The starting design is a 121-residue nanobody set against a mostly helical surface of a bacterial CdiI immunity protein domain-containing protein.

The target sequence: MPYYSEIHYWLSTYCNVGSSDQRAVETFVDCETRERVHSLRTQLYAVSQGKYDEEEFIRQLGRERKNRHGSFQAWAKIMLQWIAQYSRN

The starting nanobody: QVQLVESGGRLVQTGGSLRLSCAASGDTSRIHVVGWFRQAPGKEREFVAAIVLSDGDTYYADSVAGRFTISRDNAKNTVALQMNSLKPEDTAIYYCAAILLLSVSNRKKYWGQGTQVTVSS

The two are predicted to dock like this:
Amino acid sequence: MPYYSEIHYWLSTYCNVGSSDQRAVETFVDCETRERVHSLRTQLYAVSQGKYDEEEFIRQLGRERKNRHGSFQAWAKIMLQWIAQYSRN
Amino acid sequence: QVQLVESGGRLVQTGGSLRLSCAASGDTSRIHVVGWFRQAPGKEREFVAAIVLSDGDTYYADSVAGRFTISRDNAKNTVALQMNSLKPEDTAIYYCAAILLLSVSNRKKYWGQGTQVTVSS
Repeated sequence: MPYYSEIHYWLSTYCNVGSSDQRAVETFVDCETRERVHSLRTQLYAVSQGKYDEEEFIRQLGRERKNRHGSFQAWAKIMLQWIAQYSRN
Repeated sequence: QVQLVESGGRLVQTGGSLRLSCAASGDTSRIHVVGWFRQAPGKEREFVAAIVLSDGDTYYADSVAGRFTISRDNAKNTVALQMNSLKPEDTAIYYCAAILLLSVSNRKKYWGQGTQVTVSS
């Protein structure tokens, strides 16, 4: 099973067509079950608290998200904000 | 209100091809995303493919990427799923869904009735 399997699923399914992270989150929330959205949120929350291996995340995500947001923690916090925005209702 | 009607499901052999169609009617102007989902016996419904109508962006589950293609028929308010290189594990009831954008935080999903796809060896 991939490291942070729901983040990996989101990345491989919703990000591989050149979509921005925000659009990929929007589409994920639109298309997936509440349970799967909750699972992604749980994993992103752990990342936002620093509970991840930096080398593994660079391998999965590359350096660009870290560079753009300052850290994977900051990236995860923004992802959680987008999920909350699109999950209302 | 939006109504969705799927068509095209049938029995095909492994390696075969099949085209599913999803026709939308009613208040279709607010449809933001049309997606295909499937449910095999004893399993939860899972995502297959989606198209965002405003820009045409498409998304595919890993299990179908490279084999299935979602597309929009501009003239008919229809969305199609072209399914190639079919495998027995693609056997499922296939559902079309439309996600309506009422506001950024208020979205509503409508489902069709489903169409059965059976892939035999």

Residues are numbered sequentially along each chain, with no antibody scheme. The nanobody's framework residues Phe37 and Phe47 rest on target Cys31, with Phe47 also covering target Thr13 and Tyr14. CDR2 lies by target Ser19, Arg23 and Thr27, while CDR3 spans target Glu26, Asp30 and the C-terminal end. All structures and outcomes here are computed, and none has been checked by experiment. Each variant is compared with the parent sequence, meaning the best design so far.

What happens when CDR2 takes D57Y and Y59K together? Asp57 only grazes target Ser19 and Arg23, while Tyr59 packs against target Tyr14 and Thr27 and hydrogen-bonds to Ser19. Predicted affinity is far lower, and no reliable pose emerges. Losing the ring at 59 or bringing a positive charge near target Arg23 could be responsible, as could the bulk at 57.

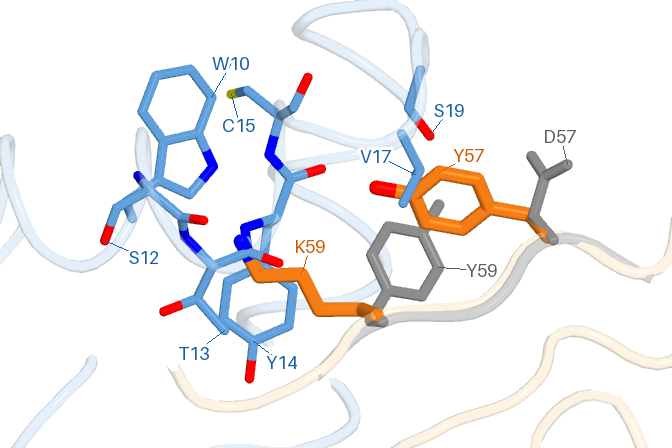
Y59K and D57Y laid onto the parent's pose near target Thr13, Tyr14 and Ser19, with old side chains gray, new ones orange and target residues blue. Only one of the repeated predictions is pictured each time, with dashes for its possible hydrogen bonds; the text follows the consensus of the predictions, so the two can differ.

How does the design respond to V52I with T58Q? Val52 brushes target Arg23 and Thr27, and Thr58 has no steady partner. This variant scores above the parent sequence and takes its place. Ile52 still only brushes the same residues and Gln58 makes no lasting contact, so neither position explains the gain.

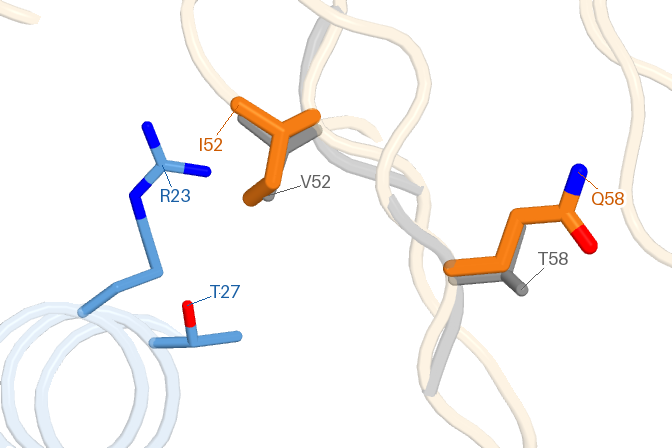
V52I and T58Q with target Arg23 and Thr27.

What about N106V in CDR3, where Asn106 lies against target Asn89? The substitution is predicted to diminish binding sharply, leaving no trustworthy pose. Valine is nonpolar and branches close to the backbone, which may suit neither the polar neighbour nor the shape of the loop.

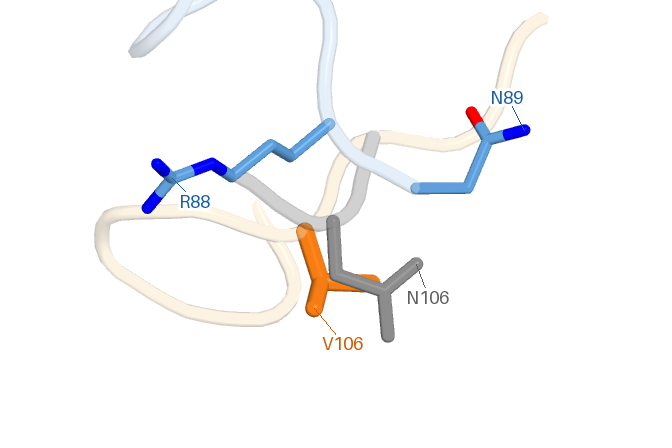
N106V with target Arg88 and Asn89.

What do two glycines, D55G and S105G, do? Asp55 forms a salt bridge with target Arg23, and Ser105 sits against target Arg88. The modelled interaction gets much weaker, and the placement becomes uncertain. Both side chains are gone and both loops may be floppier, but the two effects cannot be separated.

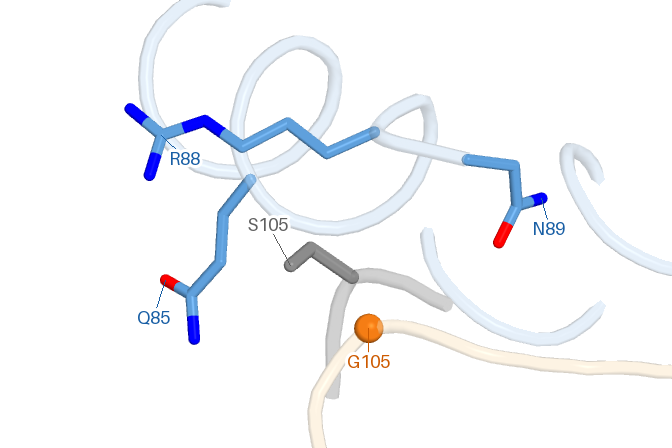
S105G with target Gln85, Arg88 and Asn89.

How does S105D fare, putting an acid where serine meets target Arg88? It scores below the parent sequence. Asp105 forms no salt bridge and only skims target Gln85, Arg88 and Asn89, while the nanobody's Val104 loses its packing on target Gln85 and Tyr86. The larger side chain seems to unseat this stretch of loop.

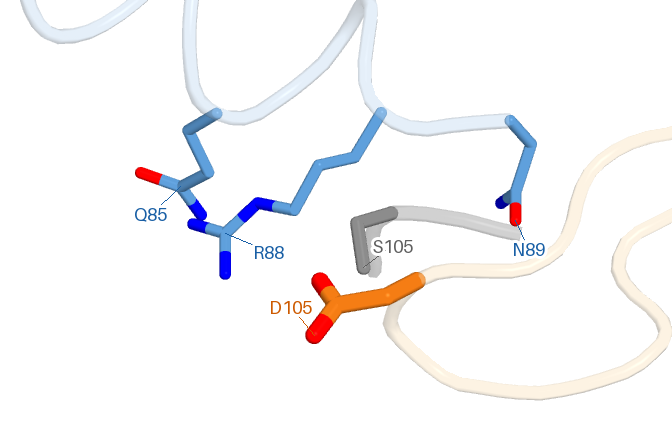
S105D with target Gln85, Arg88 and Asn89.

What does Y59Q make of the spot where Tyr59 meets target Tyr14, Thr27 and Ser19? Predicted affinity is much lower, with no dependable pose. Glutamine can still hydrogen-bond, so the likelier loss is the broad, flat packing surface of the ring.

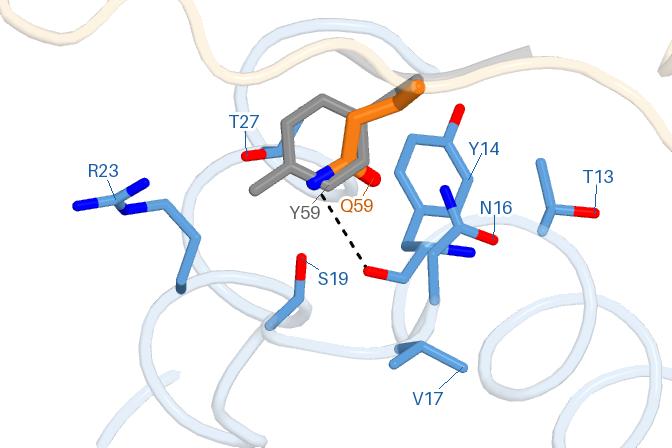
Y59Q with target Tyr14, Ser19, Arg23 and Thr27.

And S105V, a nonpolar replacement for the serine against target Arg88? The modelled interaction gets weaker. Val105 hardly reaches that arginine, and the nanobody's Val104 comes off target Tyr86. Two chemically different residues at 105 have now disturbed the same neighbour, suggesting there is little room beyond serine.

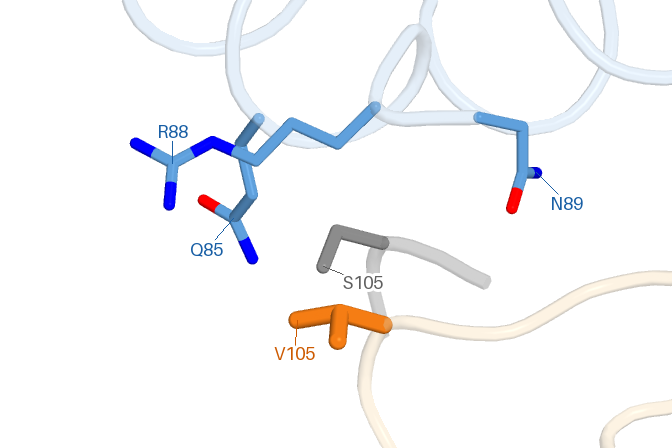
S105V with target Gln85, Arg88 and Asn89.

What follows from V104L, which lengthens the valine packed on target Gln85 and Tyr86? It is predicted to diminish binding. Leu104 keeps no steady contact with the target, so this site probably depends on a compact shape more than on extra hydrophobic surface.

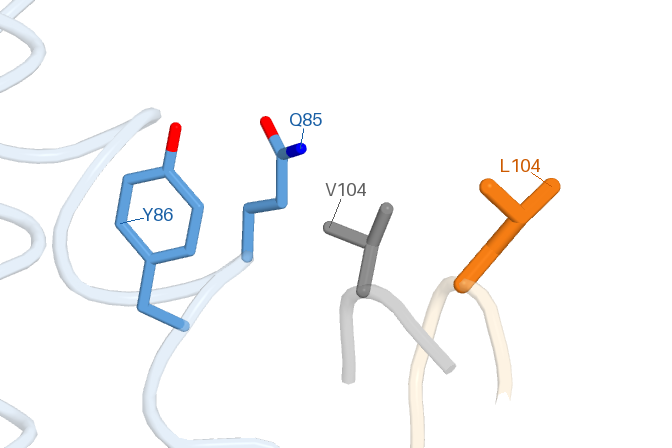
V104L with target Gln85 and Tyr86.

How do D57Q and R107K behave together? In the current parent sequence, Asp57 makes a salt bridge with target Arg23, and Arg107 both packs against and pairs with target Glu26 and Asp30. Predicted affinity is lower. Gln57 merely grazes target Val17, Ser19 and Arg23, and Lys107 keeps both salt bridges but packs only on Asp30. The nanobody's His32 also loses its hydrogen bond to target Glu26, and Val104 loses its packing. Either the missing acid or the missing guanidinium group could be behind this.

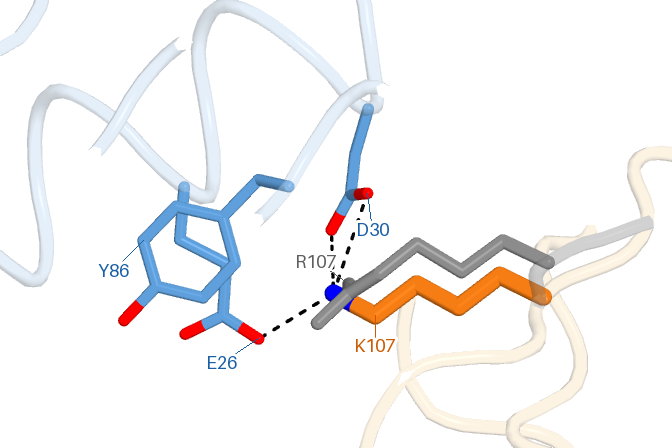
R107K with target Glu26, Asp30 and Tyr86.

What is the effect of I99M, at the isoleucine resting on target Asp30? The variant scores far below the parent sequence and cannot be placed with confidence. Short, branched isoleucine may brace the base of CDR3 in a way that flexible methionine cannot.

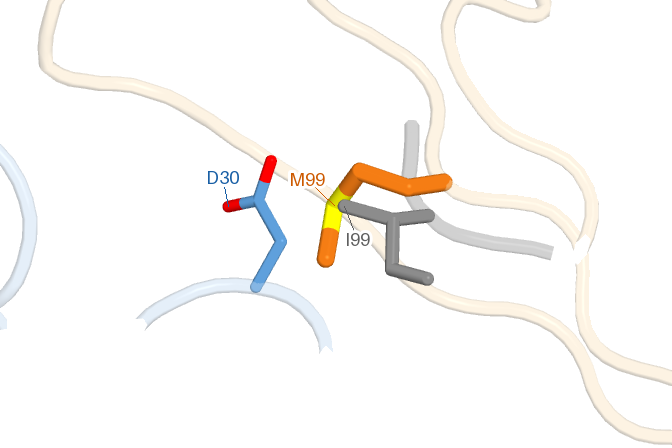
I99M with target Asp30.

What if the reversion Q58T accompanies N106V? Gln58 has no steady partner, and Asn106 touches target Asn89. The modelled interaction gets far weaker, again without a reliable pose. N106V did the same alone, so this says little about position 58.

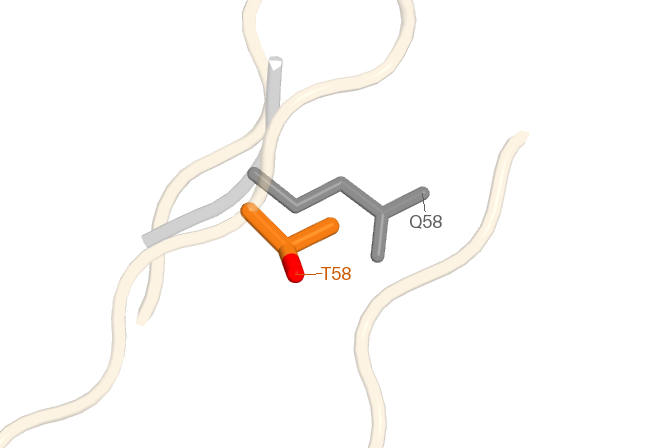
Q58T, with no target residue close enough to be drawn.

What about N106G, removing the side chain that meets target Asn89? This is predicted to diminish binding greatly, and no convincing pose is found. Since glycine and valine both fare poorly, asparagine itself appears to matter, perhaps for its polar contact or for shaping the loop.

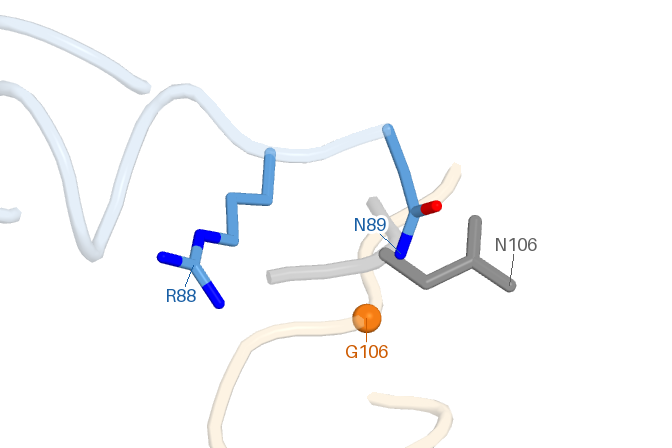
N106G with target Arg88 and Asn89.

How does Y59F combine with K109L? Tyr59 packs on target Tyr14 and Thr27 and hydrogen-bonds to Ser19, while Lys109 hydrogen-bonds to the backbone of target Asp30. The pair scores well below the parent sequence, with no settled pose. Each substitution removes a hydrogen-bonding group, and this variant alone cannot say which matters.

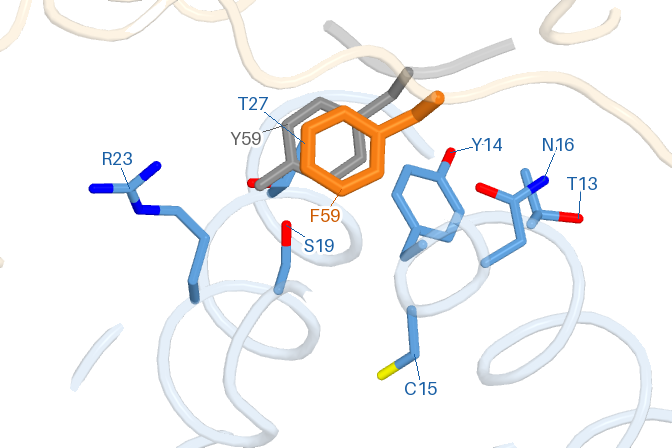
Y59F with target Tyr14, Ser19, Arg23 and Thr27.

What does Y59F do by itself, keeping the ring against target Tyr14 and Thr27 but dropping the hydroxyl that can reach Ser19? Predicted affinity is far higher, and this becomes the parent sequence. Phe59 packs on target Tyr14, Arg23 and Thr27, and the nanobody's Ile52 now packs on Arg23 too. Without the hydroxyl, CDR2 may settle closer. The result also implicates K109L in the previous variant's drop.

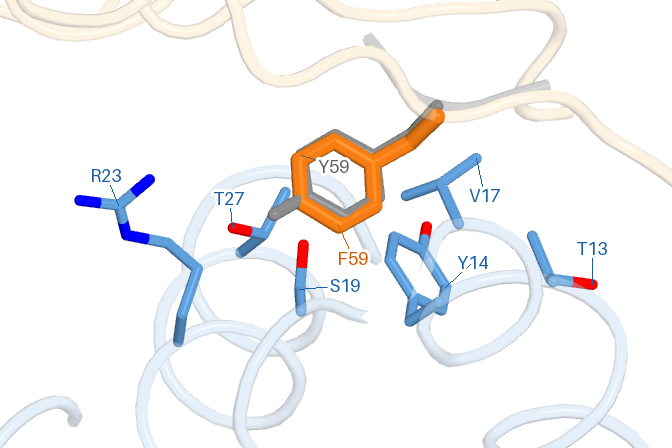
Y59F with target Tyr14, Ser19, Arg23 and Thr27.

Where does A50K with V104I lead? Ala50 lightly touches target Cys31, and Val104 packs on target Gln85 and Tyr86. The modelled interaction gets much weaker, and the pose is unresolved. A long, charged lysine may crowd the nonpolar patch around target Cys31, though position 104 has already proved sensitive to a larger residue.

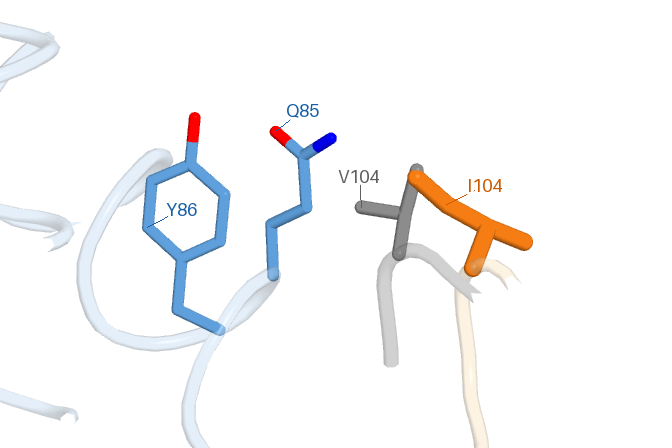
V104I laid onto the parent's pose, with target Gln85 and Tyr86.

What comes of D57E, lengthening an acid that now hydrogen-bonds to target Ser19 and pairs with Arg23? It is predicted to boost binding and is carried forward. Glu57 keeps both interactions and adds a hydrogen bond to target Asn16. The extra methylene probably supplies the reach while preserving the charge.

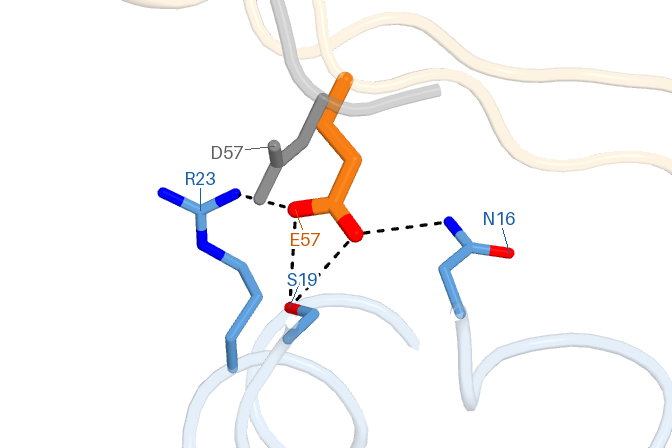
D57E with target Asn16, Ser19 and Arg23.

How does F59L compare, with an aliphatic side chain replacing the ring on target Tyr14 and Thr27? Predicted affinity is far lower. Leu59 packs on the same two residues, so the contacts alone do not explain it. As with glutamine, the absence of a flat aromatic face is a plausible cause.

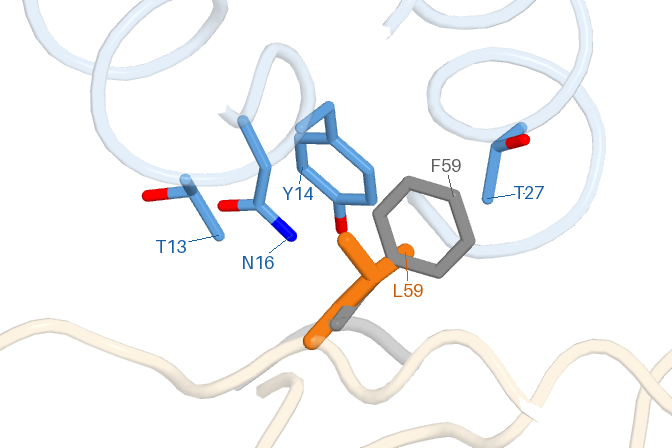
F59L with target Thr13, Tyr14, Asn16 and Thr27.

What happens on reverting I52V, where Ile52 packs on target Arg23? The variant scores about level with the parent sequence, which stays in place. Val52 makes the same contact, so the extra carbon seems dispensable here. That hints that T58Q drove the earlier paired gain, although the surroundings have since changed.

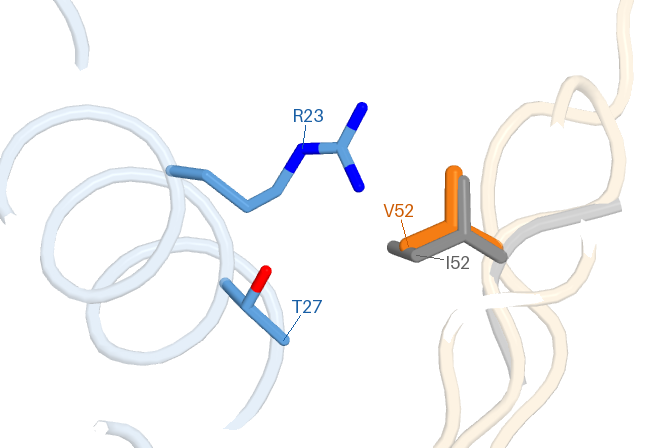
I52V with target Arg23 and Thr27.

And I52L with K109V? Ile52 rests on target Arg23, and Lys109 hydrogen-bonds to the backbone of target Asp30. The pair is predicted to diminish binding severely, with no credible pose. Both variants that make 109 nonpolar have fared this way, which points toward the lysine, but leucine at 52 may contribute.

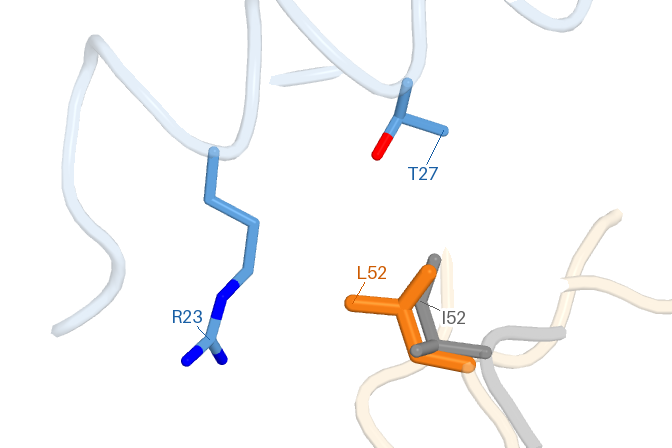
I52L with target Arg23 and Thr27.

The best design overall carries V52I, D57E, T58Q and Y59F, all in CDR2. It scores far above the start and has a confidently predicted interface, in which the backbone of its Gln58 also hydrogen-bonds to target Asn16.

Its sequence: QVQLVESGGRLVQTGGSLRLSCAASGDTSRIHVVGWFRQAPGKEREFVAAIILSDGEQFYADSVAGRFTISRDNAKNTVALQMNSLKPEDTAIYYCAAILLLSVSNRKKYWGQGTQVTVSS

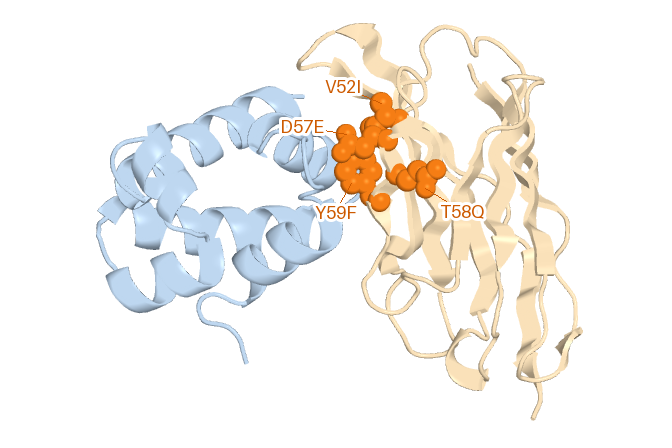
The final complex, with the target pale blue, the binder pale orange and the side chains that differ from the start as orange spheres.

For this target, the predictions favor an aromatic ring at binder position 59, best as phenylalanine, against target Tyr14 and Thr27. Around target Arg23 they favor acids, with Asp55 retained and glutamate at 57 also reaching target Asn16 and Ser19, plus valine or isoleucine at 52. The target's acidic Glu26 and Asp30 are met by the binder's Arg107 and Lys109, with Ile99 packed alongside. Binder residues Phe37, Phe47, His32 and Asp62 keep their contacts in the final model but were never varied.

Near the target's C-terminal end, the predictions favor leaving the binder's Val104, Ser105 and Asn106 as they are, even though only the valine makes a steady contact in the final model. They argue against enlarging 104 or 105, replacing Ile99 or Asn106, or losing the ring at 59, and more tentatively against a nonpolar residue at 109 or a long, charged one at 50.